# Designing a minibinder against a UspA domain-containing protein

The target, from a UspA domain-containing protein of Chromatiales: MSLYHRIIVPMDDSLAAHAGLRAAIDLAQDQQAALKIIAVVDEASEGYSGGELGWIPPAEMNSEMESGARQLLQEAEQRAVAAGLSPESELIVAPDGHVARHIGAAATAWQADLIVLGTHGRHGFSRWLLGSTTENLLRGLAIALHIVPCTQAESART

The starting binder, 86 residues long: HLSPARRARFREKRRELIDAYLAYFRERGRPPDLDAIEVIVEEDEPDPIFVARIDGHILAPRFGPDDEPALDRFVAFAKLLIERLA

Structure prediction before any mutation:
Amino acid sequence: MSLYHRIIVPMDDSLAAHAGLRAAIDLAQDQQAALKIIAVVDEASEGYSGGELGWIPPAEMNSEMESGARQLLQEAEQRAVAAGLSPESELIVAPDGHVARHIGAAATAWQADLIVLGTHGRHGFSRWLLGSTTENLLRGLAIALHIVPCTQAESART
Amino acid sequence: HLSPARRARFREKRRELIDAYLAYFRERGRPPDLDAIEVIVEEDEPDPIFVARIDGHILAPRFGPDDEPALDRFVAFAKLLIERLA
Repeated sequence: MSLYHRIIVPMDDSLAAHAGLRAAIDLAQDQQAALKIIAVVDEASEGYSGGELGWIPPAEMNSEMESGARQLLQEAEQRAVAAGLSPESELIVAPDGHVARHIGAAATAWQADLIVLGTHGRHGFSRWLLGSTTENLLRGLAIALHIVPCTQAESART
Repeated sequence: HLSPARRARFREKRRELIDAYLAYFRERGRPPDLDAIEVIVEEDEPDPIFVARIDGHILAPRFGPDDEPALDRFVAFAKLLIERLA
């Protein structure tokens, strides 16, 4: 019997995020679950003054961040397909910068029953030991959370 | 509002998960690593918390008003994770 049916995994380019993706793919195969891969882009609503570079318009900065996130999603999707899955993917533009809220909203809208996140591991359980994004997810959602440590094999390669 | 029955249920599930971890290693003739498993139950009323750390993995079932099936599913998932770590 499958325990989880709809698994969502947020991505960025960190080693921890790749550990989360690998675990989500492996679990989706084991559980015969649907997989959705998301990237949240925190976009500027105002331009950036770059000193000698001058004013950088929000549209130019945001276009570069979105392009990077789309490539990240394509690569993650290809890894899931290579494992025999048919994943969904979504780029989420977050003009307010509330990454955890947007992850939670995407999980809720897609009816995910599990969120898988990678992390660089922390000792102890004080205040849930994780960054503000993970703490907000733990306290704000009725969706299960699996946090995956960055593996020793991945750390050894660096 | 964490009722006495709900508190007893959280503690029962904590014990069940720890027992499953110990049984897994006993069945294989291996000593368990007691430092590799930790289950925290925080019963603060606004945000009840059940968190398990198993071999560096952190599992948190999220609860709503009808959380009994979620807790059972979470414990079953944690048991599955224990088996995969072998």

The binder's third strand pairs with a target strand through backbone hydrogen bonds to Leu145 and Ile147. Its second helix rests against target Leu3, Tyr4, Leu27 and Asp30. All structures and outcomes here are computed predictions, with no experimental measurement behind them.

Each trial modifies the running best, initially the starting binder. Substituted residues always belong to the binder.

## The paired strand and its surroundings

Q: Binder His57 hydrogen-bonds to target His146 and packs against it, Val148 and Pro149, while binder Phe74 grazes target Tyr4. Following His57Phe and Phe74Tyr, how does the binder compare with the running best?

A: It is predicted to bind far worse, and no reliable complex emerges. Phenylalanine keeps a ring but cannot make histidine's hydrogen bond. That loss may matter, although Phe74Tyr could also contribute.

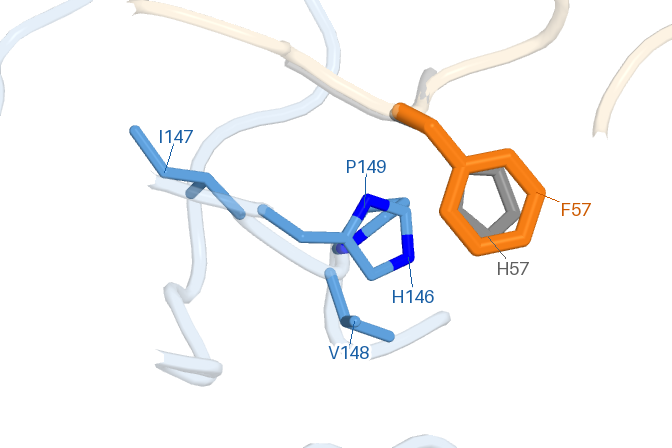
His57Phe beside target His146 through Pro149, with the old side chain gray, the new one orange and target residues blue. Only one of the repeated predictions is pictured each time, with dashes for its possible hydrogen bonds; the text follows the consensus of the predictions, so the two can differ.

Q: Binder Ile49 brushes target Arg139, and binder His57 bonds to target His146. Is Ile49Arg with His57Asp deleterious to binding?

A: Yes, the prediction is severely deleterious, with no dependable pose. Aspartate is polar but lacks a ring to pack with, and the new arginine might repel target Arg139. Either could be responsible.

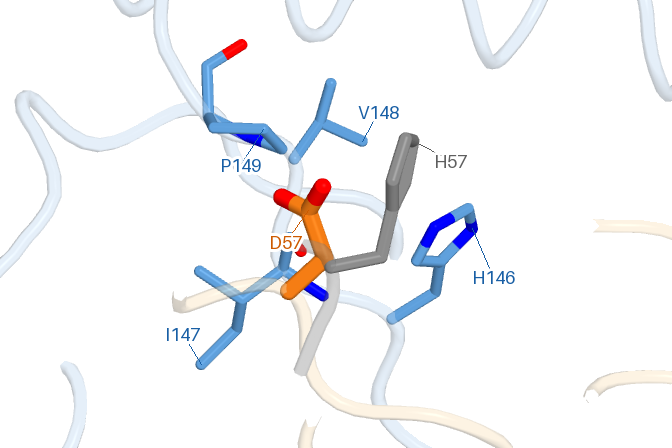
His57Asp, overlaid on the earlier pose, with target His146 through Pro149.

Q: Binder Glu38, on the first strand, has no lasting target contact, and binder Ala76 rests on target Leu3. Would Glu38Ala with Ala76Val be considered affinity-maturing?

A: No, the pair erodes predicted affinity and leaves the binder's placement uncertain. Branched valine suits a helix less well than alanine and may crowd target Leu3, but its effect cannot be separated from the loss of glutamate.

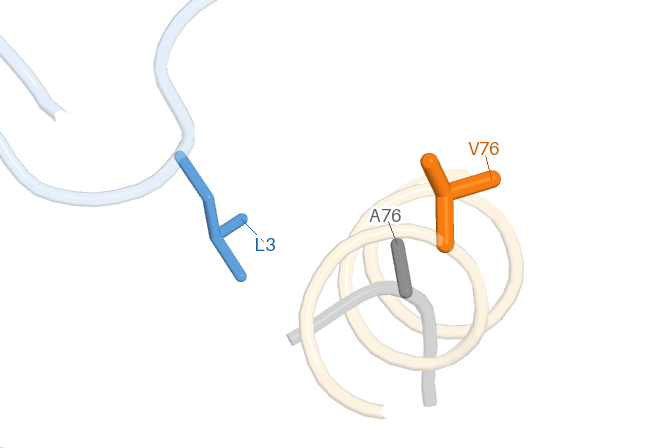
Ala76Val with target Leu3.

Q: Neither Glu38 nor Phe50, on the binder's second strand, steadily touches the target. If the running best acquires Glu38Leu and Phe50Arg, which direction would binding move?

A: Sharply downward, by prediction, with no convincing complex. The contacts do not explain this. Swapping charged and hydrophobic side chains might disturb the binder's own sheet.

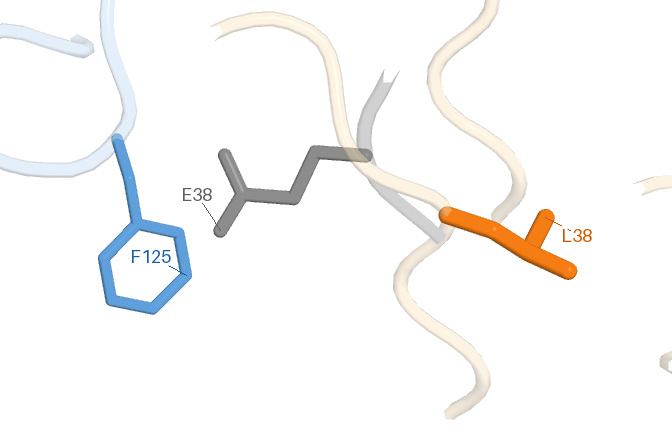
Glu38Leu with target Phe125.

## The second helix and nearby positions

Q: Binder Asp55, in a loop, skims target Pro149, while binder Arg73 lies against target Leu3 and Tyr4. Would you expect Asp55Met with Arg73Leu to help the binder engage?

A: No, it should greatly hinder engagement, and the modelled pose is unreliable. Leucine may lack the reach of arginine, though both substitutions remove a charge and neither is tested alone.

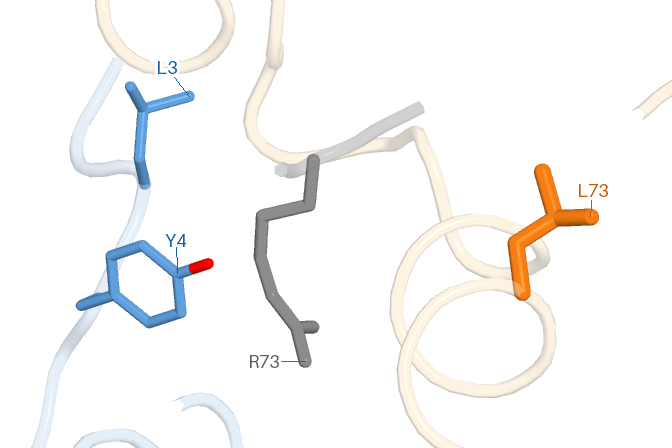
Arg73Leu, overlaid on the earlier pose, with target Leu3 and Tyr4.

Q: Binder Leu81 lightly touches target His146, and binder Glu38 has no regular partner on the target. What happens to affinity when Glu38Arg and Leu81Phe are introduced?

A: Predicted affinity holds about steady, so the starting binder remains the running best. Binder Arg38 makes no lasting contact. Binder Phe81 packs against target His146, while binder Phe77 leaves that histidine for target Leu3, which loses binder Arg73 and Ala76. These gains and losses may cancel.

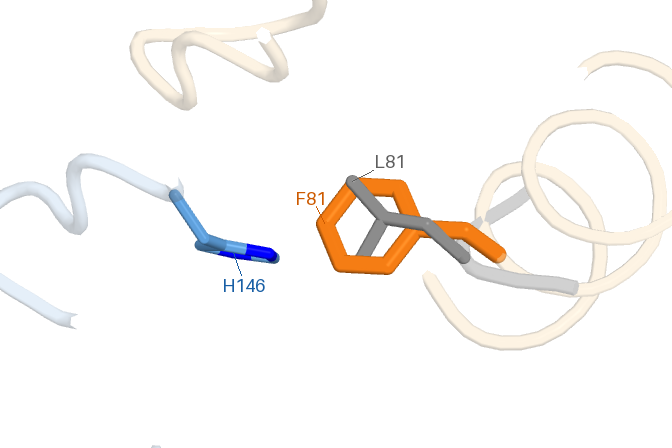
Leu81Phe with target His146.

Q: Binder Asp44 sits in a loop without steady target contact, and binder Leu80 grazes target Leu3, Asp30 and Gln31. Following Asp44Gly and Leu80Gln, how does binding compare with the running best?

A: It is predicted to be better, and both substitutions are carried forward. Neither new residue holds a steady contact. Binder Phe77 again trades target His146 for Leu3, which again loses binder Arg73 and Ala76, so contacts leave the gain unexplained. Glycine may relax the loop, or glutamine may suit the partly polar surroundings.

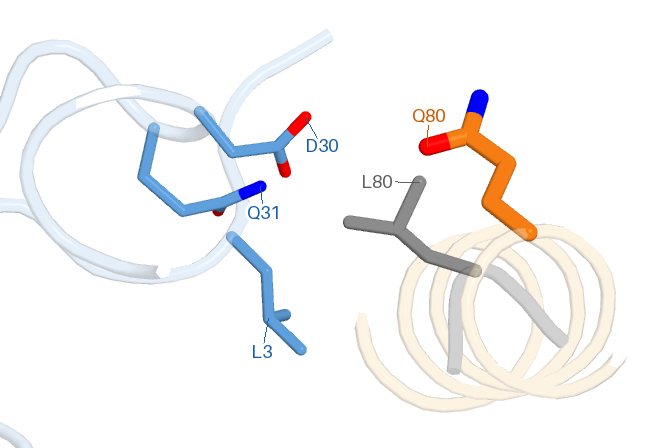
Leu80Gln with target Leu3, Asp30 and Gln31.

## The sheet and helix around target His146

Q: Binder Ile58 packs against target Ile147 and pairs with its backbone. Binder Phe77 now nestles among target Leu3, Tyr4, Leu27 and Gln31. Is Ile58Val with Phe77Ser deleterious?

A: Yes, strongly so in the prediction, which finds no trustworthy pose. Valine can still pair through its backbone, whereas serine would vacate a largely hydrophobic patch. Phe77Ser is thus the likelier cause, though it is not isolated.

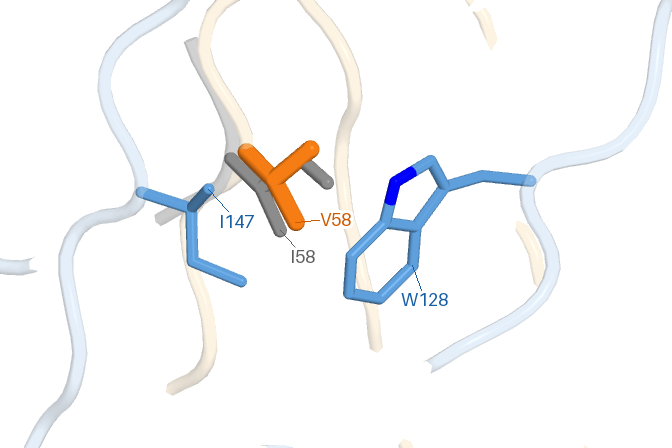
Ile58Val with target Trp128 and Ile147.

Q: In the running best, Glu38 just brushes target Phe125. Would Glu38Tyr alone count as affinity-maturing?

A: No, it erodes predicted affinity severely, and no binding mode is clear. So faint a contact hardly explains the drop. Since alanine and leucine here also accompany losses, while arginine is tolerated, the position may need a charged, water-facing side chain.

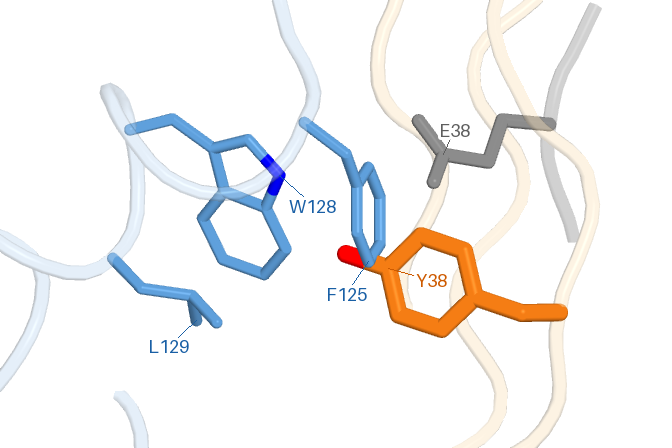
Glu38Tyr, overlaid on the earlier pose, with target Phe125, Trp128 and Leu129.

Q: Binder Leu59 leans on target His146, and binder Phe77 covers the patch around target Tyr4 and Leu27. Were the running best to acquire Leu59Ser and Phe77Leu, which way would binding move?

A: Far downward, according to the prediction, with the pose in doubt. Both side chains shrink, plausibly weakening the packing of strand and helix at once. Their separate shares are unknown.

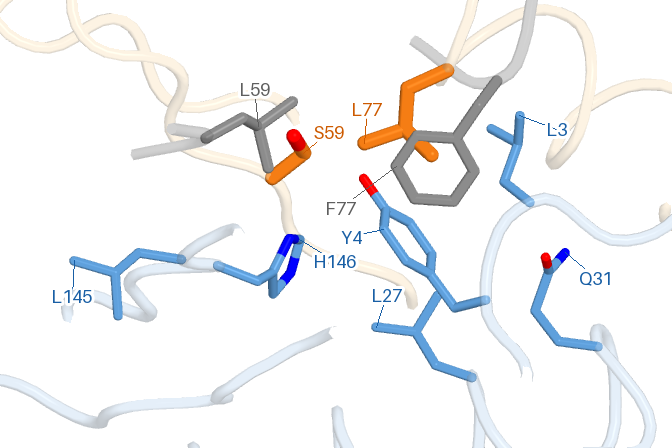
Phe77Leu and Leu59Ser with target Leu3, Tyr4, Leu27, Gln31, Leu145 and His146.

Q: Binder Glu38 skims target Phe125, while binder His57 hydrogen-bonds to target His146 and rests on Val148 and Pro149. Would you expect Glu38Trp with His57Tyr to help engagement?

A: No, it is expected to hinder engagement badly, and no credible complex appears. An aromatic residue at binder position 38 is already damaging alone, so tryptophan could suffice. Tyrosine may also be too long to reproduce histidine's hydrogen bond.

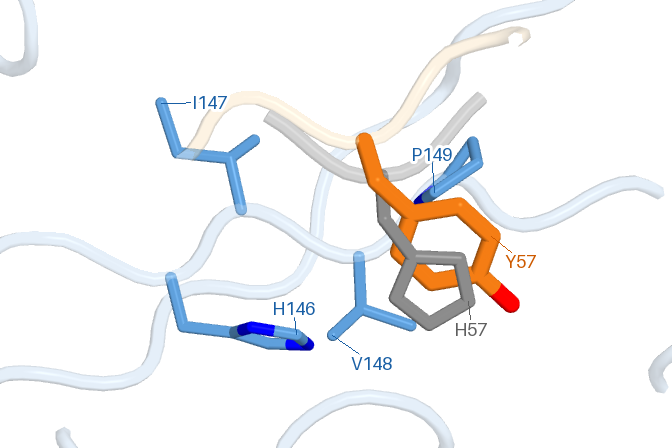
His57Tyr with target His146 through Pro149.

Q: Binder Phe77 contacts target Leu3, Tyr4, Leu27 and Gln31. What happens to affinity when Phe77Tyr is introduced alone?

A: Predicted affinity rises, and Tyr77 joins the running best. It keeps target Tyr4 and Leu27 and adds packing and a hydrogen bond with His146. Binder His57 regains packing against that histidine, and binder Arg73 rests on target Leu3 and bonds to its backbone. Unlike serine or leucine, tyrosine preserves the ring, and its hydroxyl probably ties the helix to the target strand.

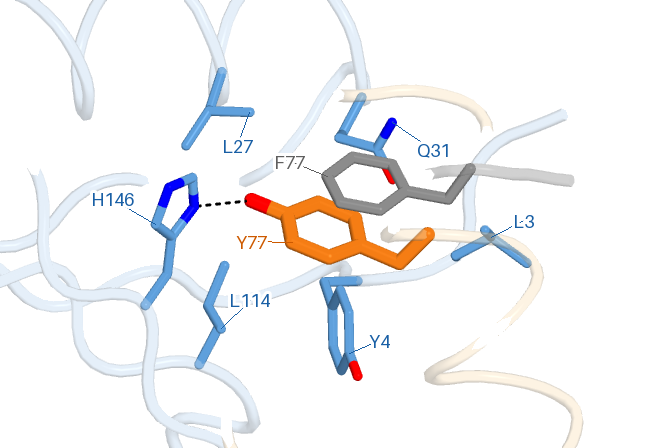
Phe77Tyr with target Leu3, Tyr4, Leu27, Gln31, Leu114 and His146.

Q: Binder Leu59 rests on target His146. Binder Gln80 now touches target Leu3 and hydrogen-bonds to Gln31 and the Met1 backbone. Following Leu59Lys and Gln80Ser, how does the binder compare with the running best?

A: Its computed binding is far worse, without a settled pose. Lysine may bury a charge where leucine packs, and serine is probably too short for glutamine's bonds. Both replacements of Leu59 are polar and accompany losses, but each comes with another substitution.

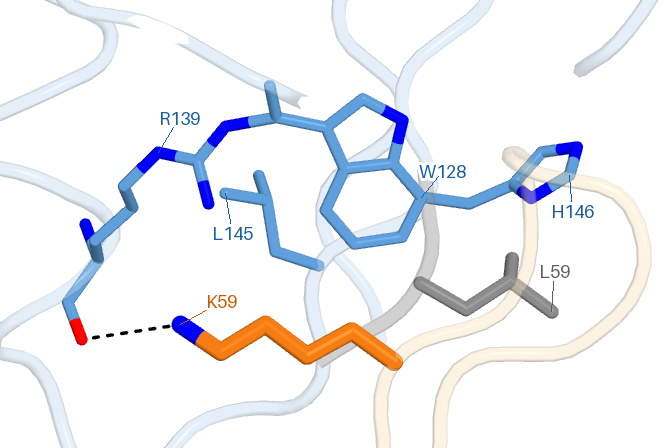
Leu59Lys with target Trp128, Arg139, Leu145 and His146.

## Along target Ala142 to His146

Q: Binder Ala36, in a loop, has no lasting target contact, and binder Pro61, on the third strand, grazes target Ala144. Is Ala36Arg with Pro61Gln deleterious?

A: No, it is predicted to be highly advantageous, and both substitutions are kept. Binder Gln61 hydrogen-bonds to the backbone of target Ala142 and packs against Ile143 and Ala144, while binder Arg36 finds no steady partner. Binder Arg62 gives up packing with target Ala142 and Ile143, and binder Arg73 loses its backbone bond.

Proline lacks a backbone NH and fits strands poorly, so glutamine may improve the strand as well as add contacts. A contribution from Ala36Arg cannot be excluded.

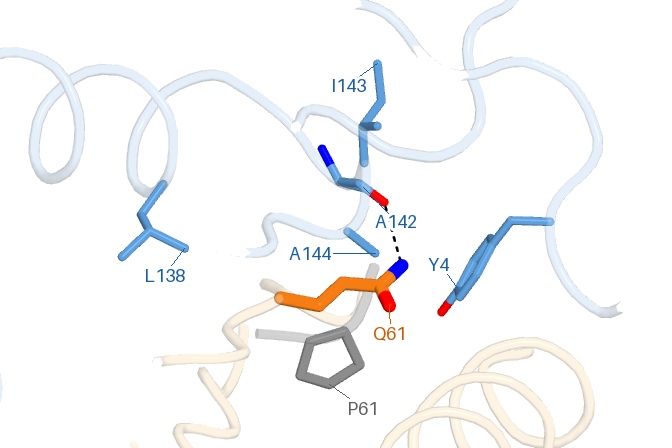
Pro61Gln with target Tyr4, Leu138, Ala142, Ile143 and Ala144.

Q: Binder Asp35 makes no steady target contact, and binder Phe74 lightly touches target Tyr4 and Ala144. Would Asp35Trp with Phe74Lys mature affinity?

A: No, it erodes predicted affinity and is dropped. Binder Trp35 gains no lasting contact, while Lys74 hydrogen-bonds to the backbone of target Leu145. However, binder His57 loses packing with target His146, and binder Arg73 loses a salt bridge to target Asp113. The new bond may not repay these losses, and an exposed tryptophan could add its own cost.

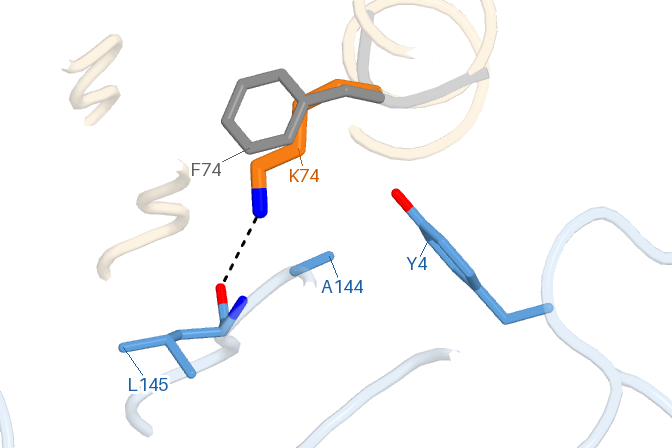
Phe74Lys with target Tyr4, Ala144 and Leu145.

Q: Binder Leu81 now packs against target His146. If the running best acquires Leu81Phe alone, which direction would binding move?

A: Probably nowhere: predicted binding stays about flat, and leucine is retained. Binder Phe81 meets the same histidine, while binder His57 stops packing against it. As before, the larger ring seems only to redistribute contacts.

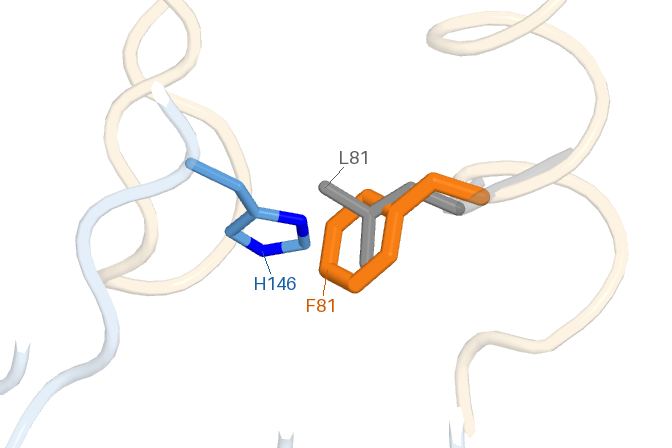
Leu81Phe with target His146.

## The whole interface

The overall best design carries Ala36Arg, Asp44Gly, Pro61Gln, Phe77Tyr and Leu80Gln. It is predicted to bind far better than the starting binder, with a confidently modelled interface.

Its sequence: HLSPARRARFREKRRELIDAYLAYFRERGRPPDLDRIEVIVEEGEPDPIFVARIDGHILAQRFGPDDEPALDRFVAYAKQLIERLA

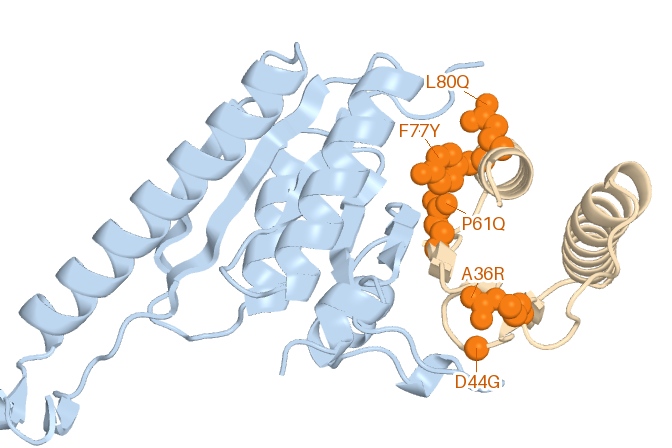
The final complex, with the target pale blue, the binder pale orange and side chains that differ from the start as orange spheres.

The predictions favor a binder strand paired with target Leu145 and Ile147 through the backbones of binder Ala60 and Ile58. Along it, they favor histidine at 57 and hydrophobic leucine at 59 against target His146. Glutamine at 61 and arginine at 62 supply long polar side chains that reach the target backbone.

On the binder's helix, the clearest preference is tyrosine at 77, combining aromatic packing with a hydrogen bond to target His146. Small Ala76 fits against target Leu3, binder Gln80 adds polar bonds, and binder Arg73 and Arg84 pair with target Asp113 and Asp30. Leucine and phenylalanine serve about equally at 81.

The predictions disfavor hydrophobic or aromatic residues at binder position 38, despite its scant target contact. On the weaker evidence of paired substitutions, they also discourage replacing His57, making position 59 polar or removing the ring at 77.